The GNAT family acetyltransferase domain-containing protein of Ditylenchus destructor poses a mixed chemical problem. Its site combines an exposed strand edge, which offers backbone hydrogen bonds, with hydrophobic patches bordered by charged side chains. A 65-residue minibinder has to negotiate all of these at once. Every structure and binding effect here is computed, and none is measured.

Target sequence: MMNFQVWPGIDTYTGVYCTFAFGAFIEEKADETTLEQLVGAIALNDVVPFRREEYTRILNDDAEKYGYITYFLTHPDTKYRGQGIGSNLYRKVLAEYKKRFKRNKYGLFLDVGQRKLEQKKMYEHLGLRKVGEFGYGESDVDDVYAITWNTS

Starting binder: MKLKIYIYEIGDLEDLISKVKNPEIREELREALEEFREAEREGDDWKAVKIALLIIEIAKKYREE

Here is the predicted structure of the unmutated complex.
């Protein structure tokens, strides 16, 4: 779980910010109408809104050179598995991000709870790699996953 | 299965809501933003995402220009 304002310790309500997002829907026909079911979402901030010094240390590079994925969710119901929803969303966000920022950005990163093994497998499948970890206390540890590319 | 993917231009959700001129709709969106924050605190990511996308759709529909 992520938002761009504060994690952990959300202590202000200044609002949720992200630069853009993609939502994925499946159309289902019921009689004469088309219904849409949300089956995934991915959201990106062009600059991470918190813990920039910590992420700079973890990335071993200026965190402002990287986009930050704040949400990356696919519907948990198994009937939607195996349909490429996550990879389609990731390709969309990556293409849009590169289109908007290709000369000024070096990659993308996200954080994920250390115990979220299925999500981490998905990130590795998409080409992200663990670059560090970040603790909020004794039991709350997030892994930081990143992908980098040559901007020159 | 027919997958449709939409792009959402987002900024600060509070800023987006503040630009809605209809005060009744603006207040409803502020209540939805509080529901979004509650869903985030509860770890209900699906509910949070659904609410956020709904806020964006309504706020853009009722924004003057």
């Amino acid at each position: 779980m992520m938002n761009f304002q504060v994690w952990p310790g959300i202590d202000t309500y200044t609002g949720v910010y992200c630069t853009f997002a993609f939502g994925a829907f499946i159309e289902e026909k019921a009689d004469e109408t088309t219904l849409e079911q949300l089956v995934g979402a991915i959201a990106l901030n062009d600059v991470v809104p918190f813990r920039r010094e910590e992420y700079t240390r973890i990335l071993n590079d200026d965190a402002e050179k990287y986009g930050y994925i704040t949400y990356f969710l696919t519907h948990p119901d198994t009937k939607y598995r195996g349909q490429g929803i996550g990879s389609n969303l990731y390709r969309k966000v990556l293409a849009e991000y590169k289109k908007r920022f290709k000369r000024n950005k070096y990659g993308l990163f996200l954080d994920v709870g250390q115990r979220k093994l299925e999500q981490k497998k998905m990130y590795e499948h998409l080409g992200l790699r663990k670059v560090g970890e970040f603790g909020y206390g004794e039991s709350d540890v997030d892994d930081v996953y990143a992908i980098t590319w040559n901007t020159s | 299965m027919k997958l449709k993917i939409y792009i959402y231009e987002i900024g600060d959700l509070e800023d987006l809501i503040s630009k809605v001129k209809n005060p009744e709709i603006r207040e409803e969106l502020r209540e939805a933003l509080e529901e979004f924050r509650e869903a985030e605190r509860e770890g209900d990511d699906w509910k949070a995402v659904k609410i956020a996308l709904l806020i964006i759709e309504i706020a853009k529909k009722y924004r003057e220009e």

Each candidate mutates the binder and is compared with the baseline, the best design so far.

## Candidate 1

Binder Ile7, on the strand, packs against target Phe22 and Glu96. Before methionine in place of Ile7 goes on an order sheet, does it hurt binding?

Result: No, it is predicted to be essentially neutral. Methionine reaches the same residues, so one hydrophobic side chain apparently stands in for another. The baseline stays.

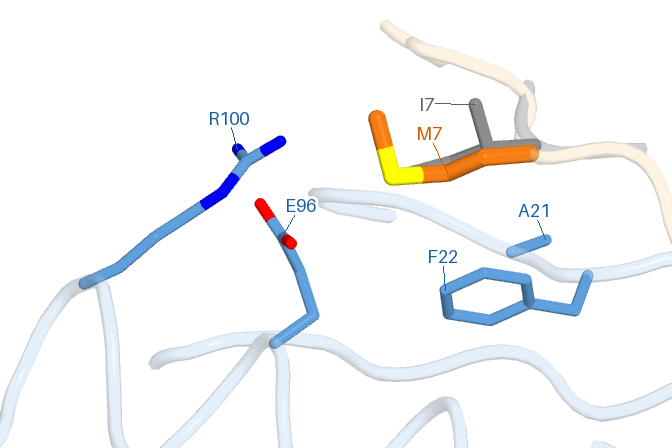
Methionine in place of Ile7 near target Phe22 and Glu96, with the old side chain gray, the new one orange and target residues blue. The close-ups each come from a single predicted structure, whose polar contacts are dashed; some don't hold up in repeat predictions, and the text doesn't count them.

## Candidate 2

Binder Glu14, in the first helix, has no consistent target contact. Which way does arginine in place of Glu14 shift affinity?

Result: Upward; predicted affinity rises, and this becomes the baseline. Arginine only grazes target Tyr13, Thr14 and Gly15, while binder Gly11 gains a backbone hydrogen bond to target Cys18. The charge reversal may help settle this region.

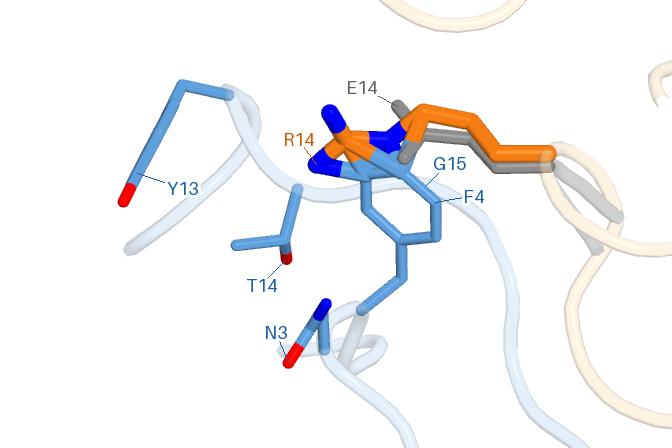
Arginine in place of Glu14, near target Tyr13, Thr14 and Gly15.

## Candidate 3

Binder Ile7 lies against target Phe22 and Glu96, and binder Arg37 brushes target Thr12 through Gly15. Should glutamine in place of Ile7, with isoleucine in place of Arg37, go into affinity maturation?

Result: Yes; the pair is predicted to boost binding, and both are kept. Glutamine retains Phe22 and hydrogen-bonds to Glu96, while isoleucine packs on target Val16. Each plausibly suits its neighbor, polar with polar and hydrophobic with hydrophobic, but neither is tested alone.

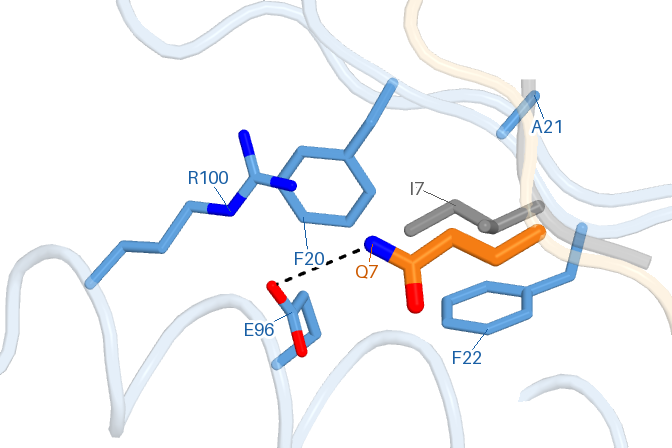
Glutamine in place of Ile7, near target Phe22, Glu96 and Arg100.

## Candidate 4

Binder Arg14 now just grazes target Val16. Does glutamate in place of Arg14 hurt binding?

Result: Yes, predicted binding suffers, so arginine stays. Glutamate again finds no lasting partner. Both directions of the swap favor arginine, though such faint contacts do not explain why.

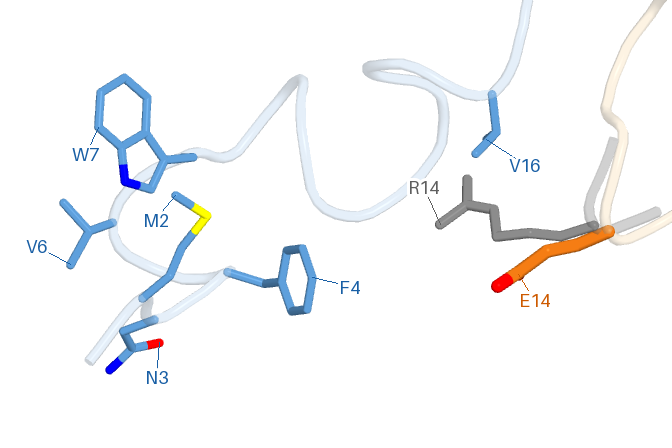
Glutamate in place of Arg14, near target Phe4, Trp7 and Val16.

## Candidate 5

Binder Ile5 nestles among target Phe22, Ala24, Asn88, Leu89 and Lys92, and binder Lys50 skims target Leu38. Which way does affinity move with histidine in place of Ile5 and glutamate in place of Lys50?

Result: Downward; predicted affinity drops, and neither is kept. Histidine holds only Ala24 and Lys92, while glutamate skims target Gln37 and Leu38. A polar ring may suit this largely hydrophobic pocket poorly, although Glu50 could share the blame.

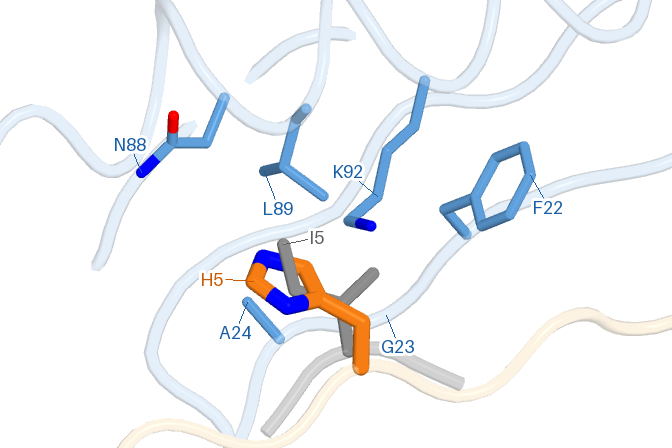
Histidine in place of Ile5, near target Ala24, Leu89 and Lys92.

## Candidate 6

Binder Tyr6 pairs its backbone with target Gly23, packs on Phe25 and hydrogen-bonds to Glu36. Binder Val49 rests on target Tyr71 and Leu73. Should asparagine in place of Tyr6, with leucine in place of Val49, advance?

Result: No; predicted binding falls sharply, and the baseline stays. No reliable bound arrangement emerges. Asparagine may be too short to reach its partners, or leucine too large for its space.

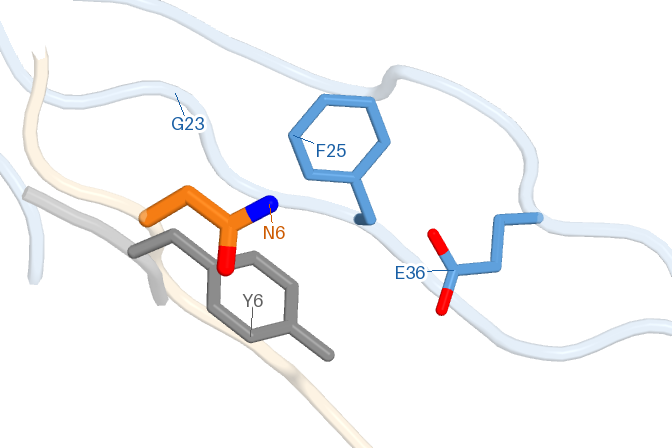
Asparagine in place of Tyr6, with target Gly23, Phe25 and Glu36.

## Candidate 7

Binder Ile5 occupies the pocket between target Phe22, Ala24, Asn88, Leu89 and Lys92. Does phenylalanine in place of Ile5 hurt binding?

Result: No, the predicted effect is neutral, and the baseline stays. Phenylalanine loses Phe22 but, unlike histidine, keeps Asn88 and Leu89. The pocket seems to accept a hydrophobic ring.

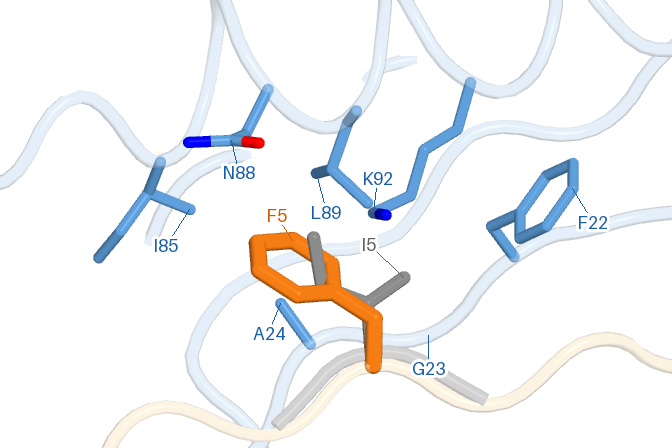
Phenylalanine in place of Ile5, near target Ala24, Asn88, Leu89 and Lys92.

## Candidate 8

Binder Glu40 hydrogen-bonds to target Tyr71 and the Gly15 backbone, while binder Ile5 fills its pocket by target Leu89. Which way does aspartate in place of Glu40, with phenylalanine in place of Ile5, shift affinity?

Result: Neither direction; predicted affinity is about unchanged, as is the baseline. Phenylalanine sits as before. The shorter acid gives up Gly15 but keeps its hydrogen bond to Tyr71, which may be sufficient.

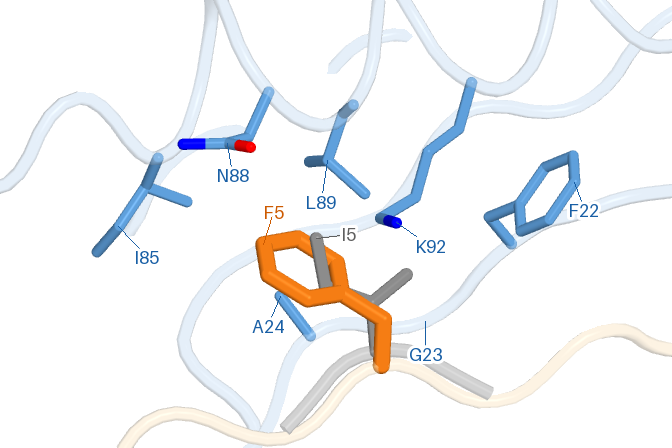
Phenylalanine in place of Ile5 in this double mutant, near target Ala24, Leu89 and Lys92.

## Candidate 9

Binder Trp46, in the third helix, spreads over target Leu38, Val39 and Leu73 through Pro76. Should glutamine in place of Trp46 go into affinity maturation?

Result: No; it is predicted to undermine binding severely, so tryptophan stays. The binder has no convincing placement, probably because a polar amide is a poor cover for this hydrophobic patch.

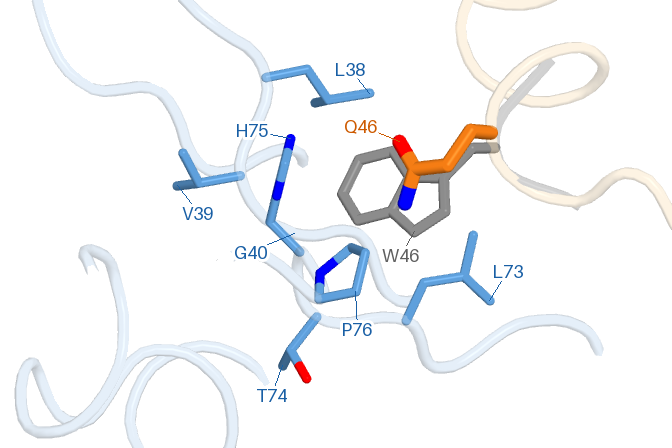
Glutamine in place of Trp46, laid onto the baseline's pose, near target Leu38, Leu73 and His75.

## Candidate 10

Binder Asp12, in a loop, brushes target Val16 and Tyr17, and binder Phe36 packs on target Gly15 and Val16. Does threonine in place of Asp12, with leucine in place of Phe36, hurt binding?

Result: Yes, predicted binding suffers badly, and both are discarded. The modelled complex is too uncertain to supply contacts, and either mutation could be responsible.

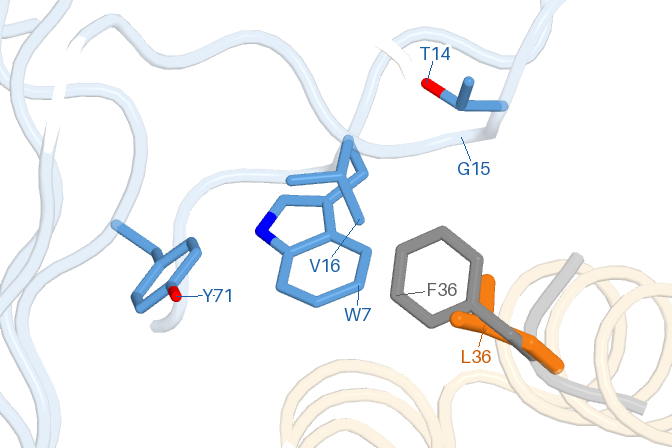
Leucine in place of Phe36, near target Gly15, Val16 and Tyr71.

## Candidate 11

Binder Ile5 sits by target Leu89, binder Tyr6 contacts target Gly23, Phe25 and Glu36, and binder Glu40 bonds to target Gly15 and Tyr71. Binder Glu34 has no regular partner. Where does affinity go with phenylalanine in place of Ile5, lysine in place of Tyr6, arginine in place of Glu34 and aspartate in place of Glu40?

Result: Upward; predicted affinity rises, and all four enter the baseline. Lysine keeps Gly23 and Phe25 and forms a salt bridge with Glu36, while Arg34 makes no steady contact. Since Phe5 and Asp40 together were neutral, the salt bridge is a plausible cause, but it is not isolated.

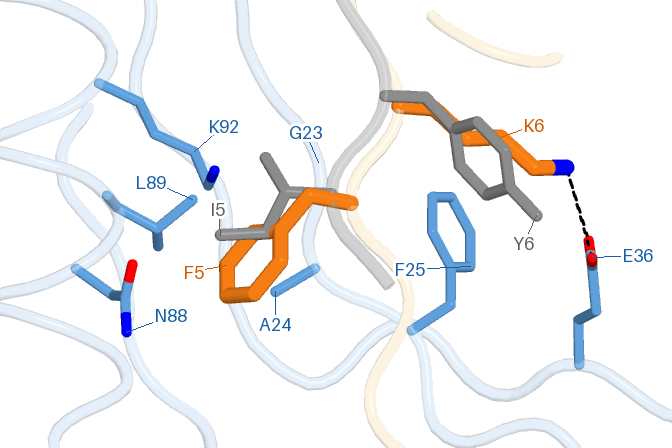
Phenylalanine in place of Ile5 and lysine in place of Tyr6, near target Phe25, Glu36 and Leu89.

## Candidate 12

Binder Gly11 makes a backbone hydrogen bond with target Cys18, and binder Phe36 lightly touches target Tyr13, Gly15, Val16 and Tyr71. Should alanine in place of Gly11, with tyrosine in place of Phe36, advance?

Result: No; the predicted loss is large, and the baseline stays. Tyrosine gains a hydrogen bond to Tyr71, but the backbone bonds from binder positions 10 and 11 to target Thr19 and Cys18 disappear. The loop may need a shape that glycine adopts more easily, though tyrosine could also be at fault.

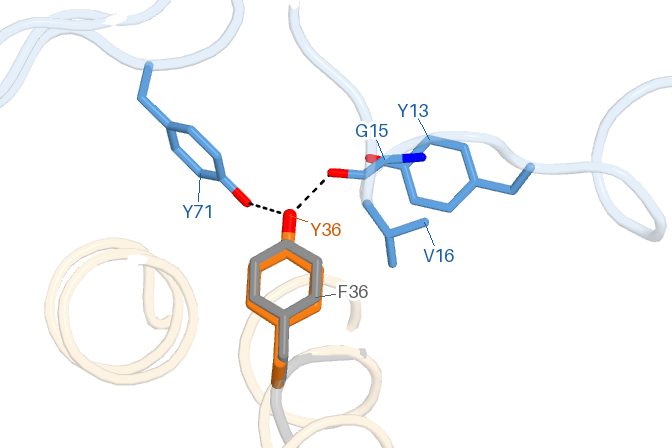
Tyrosine in place of Phe36, near target Gly15, Val16 and Tyr71.

## Candidate 13

Binder Leu3 packs on target Ile26 and Ile85, and binder Ala52 has no stable contact. Does isoleucine in place of Leu3, with methionine in place of Ala52, hurt binding?

Result: No, it is predicted to help, and both join the baseline. Isoleucine adds target Gln83, and the longer methionine reaches target Tyr71. Extra packing at either site could explain the gain.

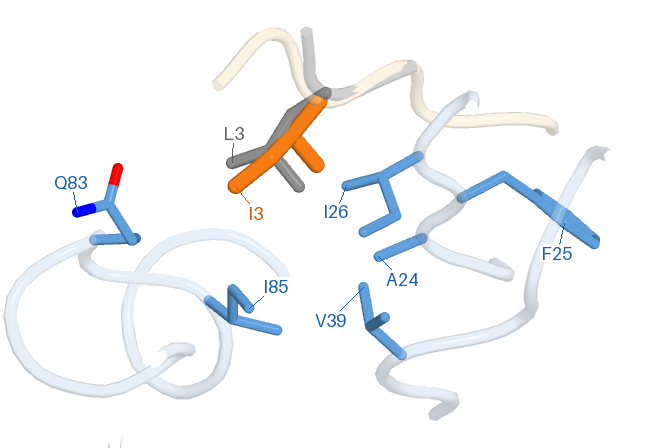
Isoleucine in place of Leu3, near target Ile26, Gln83 and Ile85.

## Candidate 14

Binder Ile51 makes no persistent target contact. Which way does leucine in place of Ile51 shift affinity?

Result: Neither direction; predicted affinity holds, and the baseline stays. Leucine also lies off the interface, where so conservative a swap probably matters little.

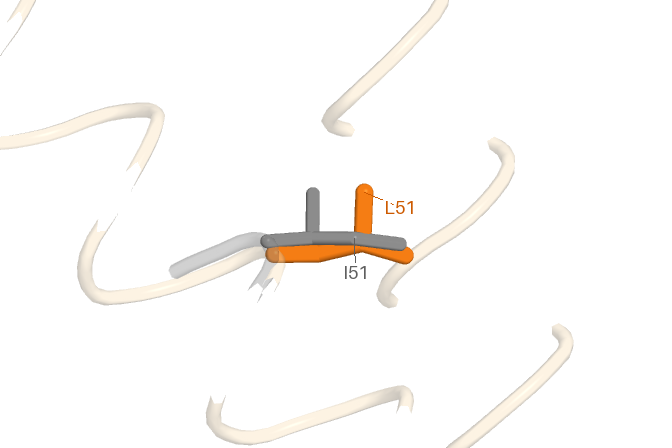
Leucine in place of Ile51, with no target residue close enough to draw.

## Candidate 15

Binder Asp12 grazes target Val16 and Tyr17, while binder Leu13 packs on that valine and pairs with its backbone. Should glutamate in place of Asp12, with phenylalanine in place of Leu13, advance?

Result: No; the pair is predicted to weaken binding and is dropped. Phenylalanine keeps leucine's contacts, and glutamate packs on target Gly15 and bonds to the Val16 backbone. Binder Ile3 loses target Gln83, but the contacts offer no clear explanation.

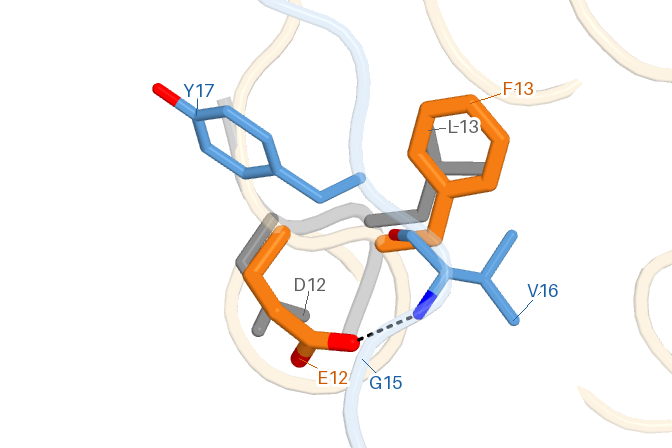
Glutamate in place of Asp12 and phenylalanine in place of Leu13, near target Gly15, Val16 and Tyr17.

## Candidate 16

Binder Asp12 has only glancing contact with target Val16 and Tyr17. Does phenylalanine in place of Asp12 hurt binding?

Result: Yes, predicted binding suffers greatly, so aspartate stays. The ring packs on Tyr17, but binder Gly11 and Leu13 lose their backbone bonds to target Cys18 and Val16. Aspartate may support the loop's shape, which would fit the losses in all three candidates that replace it.

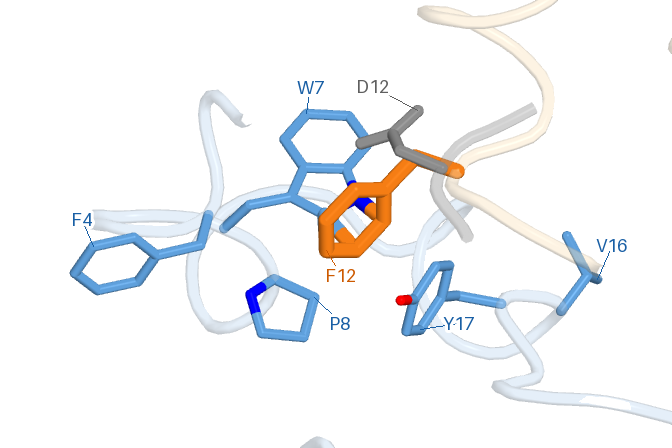
Phenylalanine in place of Asp12, near target Trp7, Val16 and Tyr17.

## Candidate 17

Binder Lys47 has no steady partner, and binder Val49 sits on target Tyr71 and Leu73. Which way does affinity move with arginine in place of Lys47 and methionine in place of Val49?

Result: Downward; predicted affinity drops, and the baseline stays. Arginine remains unpartnered, while methionine adds target Ala41 and Ala43. Those added contacts may reflect crowding, as leucine here also accompanied a loss, but neither mutation stands alone.

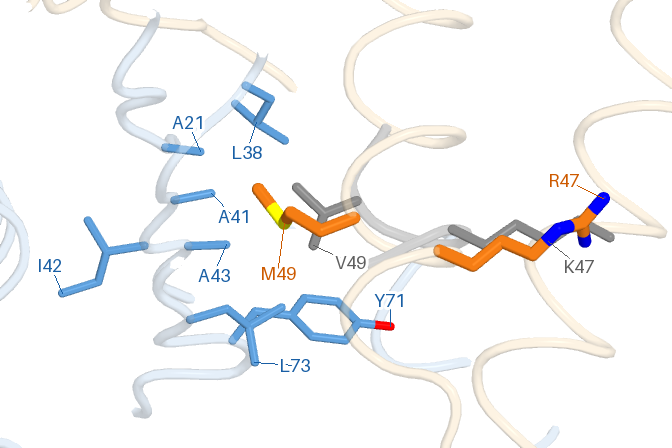
Arginine in place of Lys47 and methionine in place of Val49, near target Ala41, Ala43, Tyr71 and Leu73.

## Candidate 18

Binder Lys50 skims target Leu38, and binder Leu53 packs against it. Should alanine in place of Lys50, with methionine in place of Leu53, go into affinity maturation?

Result: No; predicted binding falls steeply, and neither is kept. Alanine loses contact, and methionine merely brushes target Phe22, Gly23, Phe25, Leu38 and Ala41. The pair probably trades firm packing on Leu38 for scattered, loose contacts.

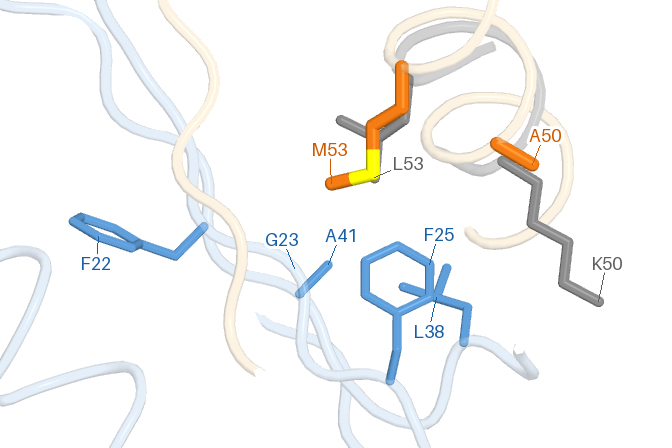
Alanine in place of Lys50 and methionine in place of Leu53, near target Phe25, Leu38 and Ala41.

## Candidate 19

Binder Trp46 covers target Leu38, Val39 and Leu73 through His75. Does leucine in place of Trp46 hurt binding?

Result: No, it is predicted to be about neutral, and the baseline stays. Leucine keeps only Leu73 and His75, while binder Lys50 closes in on target Leu38. Set beside glutamine, this suggests that hydrophobic character matters more here than size.

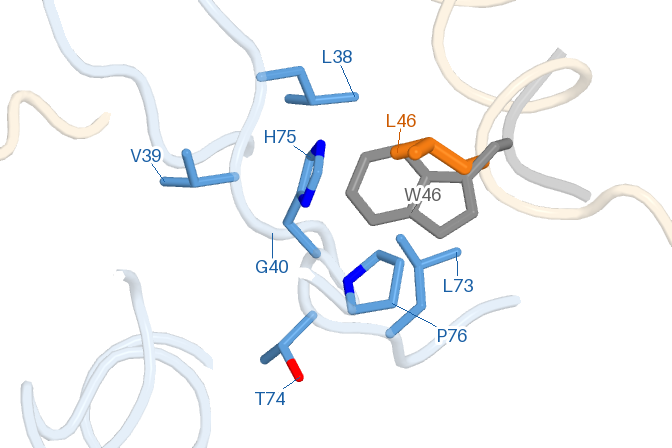
Leucine in place of Trp46, near target Leu38, Leu73 and His75.

## What this target wants

The best design is candidate 13, with a confidently modelled interface and predicted binding far better than the start. It carries Ile3, Phe5, Lys6, Gln7, Arg14, Arg34, Ile37, Asp40 and Met52.

Final binder: MKIKFKQYEIGDLRDLISKVKNPEIREELREALREFIEADREGDDWKAVKIMLLIIEIAKKYREE

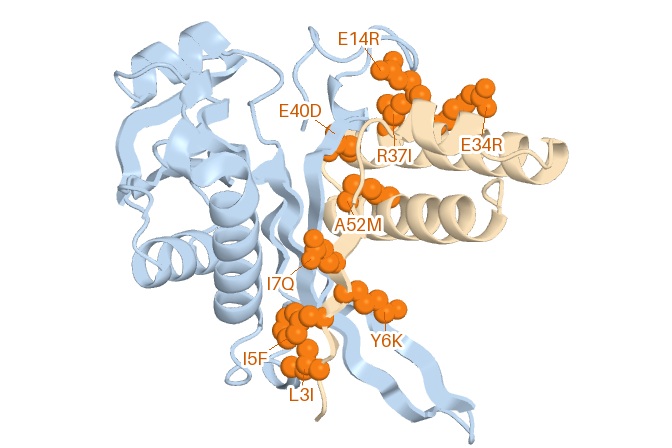
The whole final complex, with the target pale blue, the binder pale orange and side chains that differ from the start as orange spheres.

The predictions favor a binder strand and loop that pair with the target's backbone, from binder Lys4 on target Phe25 to binder Leu13 on target Val16. Along the strand, they favor hydrophobic side chains at binder position 3, by target Ile26 and Ile85, and position 5, by target Leu89. Polar partners fit alongside: binder Lys6 with target Glu36, binder Gln7 near target Glu96, and binder Glu9 with target Arg100.

On the binder's helices, they favor arginine over glutamate at 14, a hydrophobic residue at 46 and either acid at 40 to bond with target Tyr71. Binder Ile37 packs on target Val16, binder Phe36, Val49 and Met52 on target Tyr71, and binder Leu53 on target Leu38.

The clearest things to avoid in the binder are glutamine at 46 and phenylalanine at 12. Evidence from paired mutations also cautions against histidine at 5, asparagine at 6, enlarging Val49, and replacing Gly11, Phe36, Lys50 or Leu53. In these predictions, a new side-chain contact does not make up for lost backbone pairing.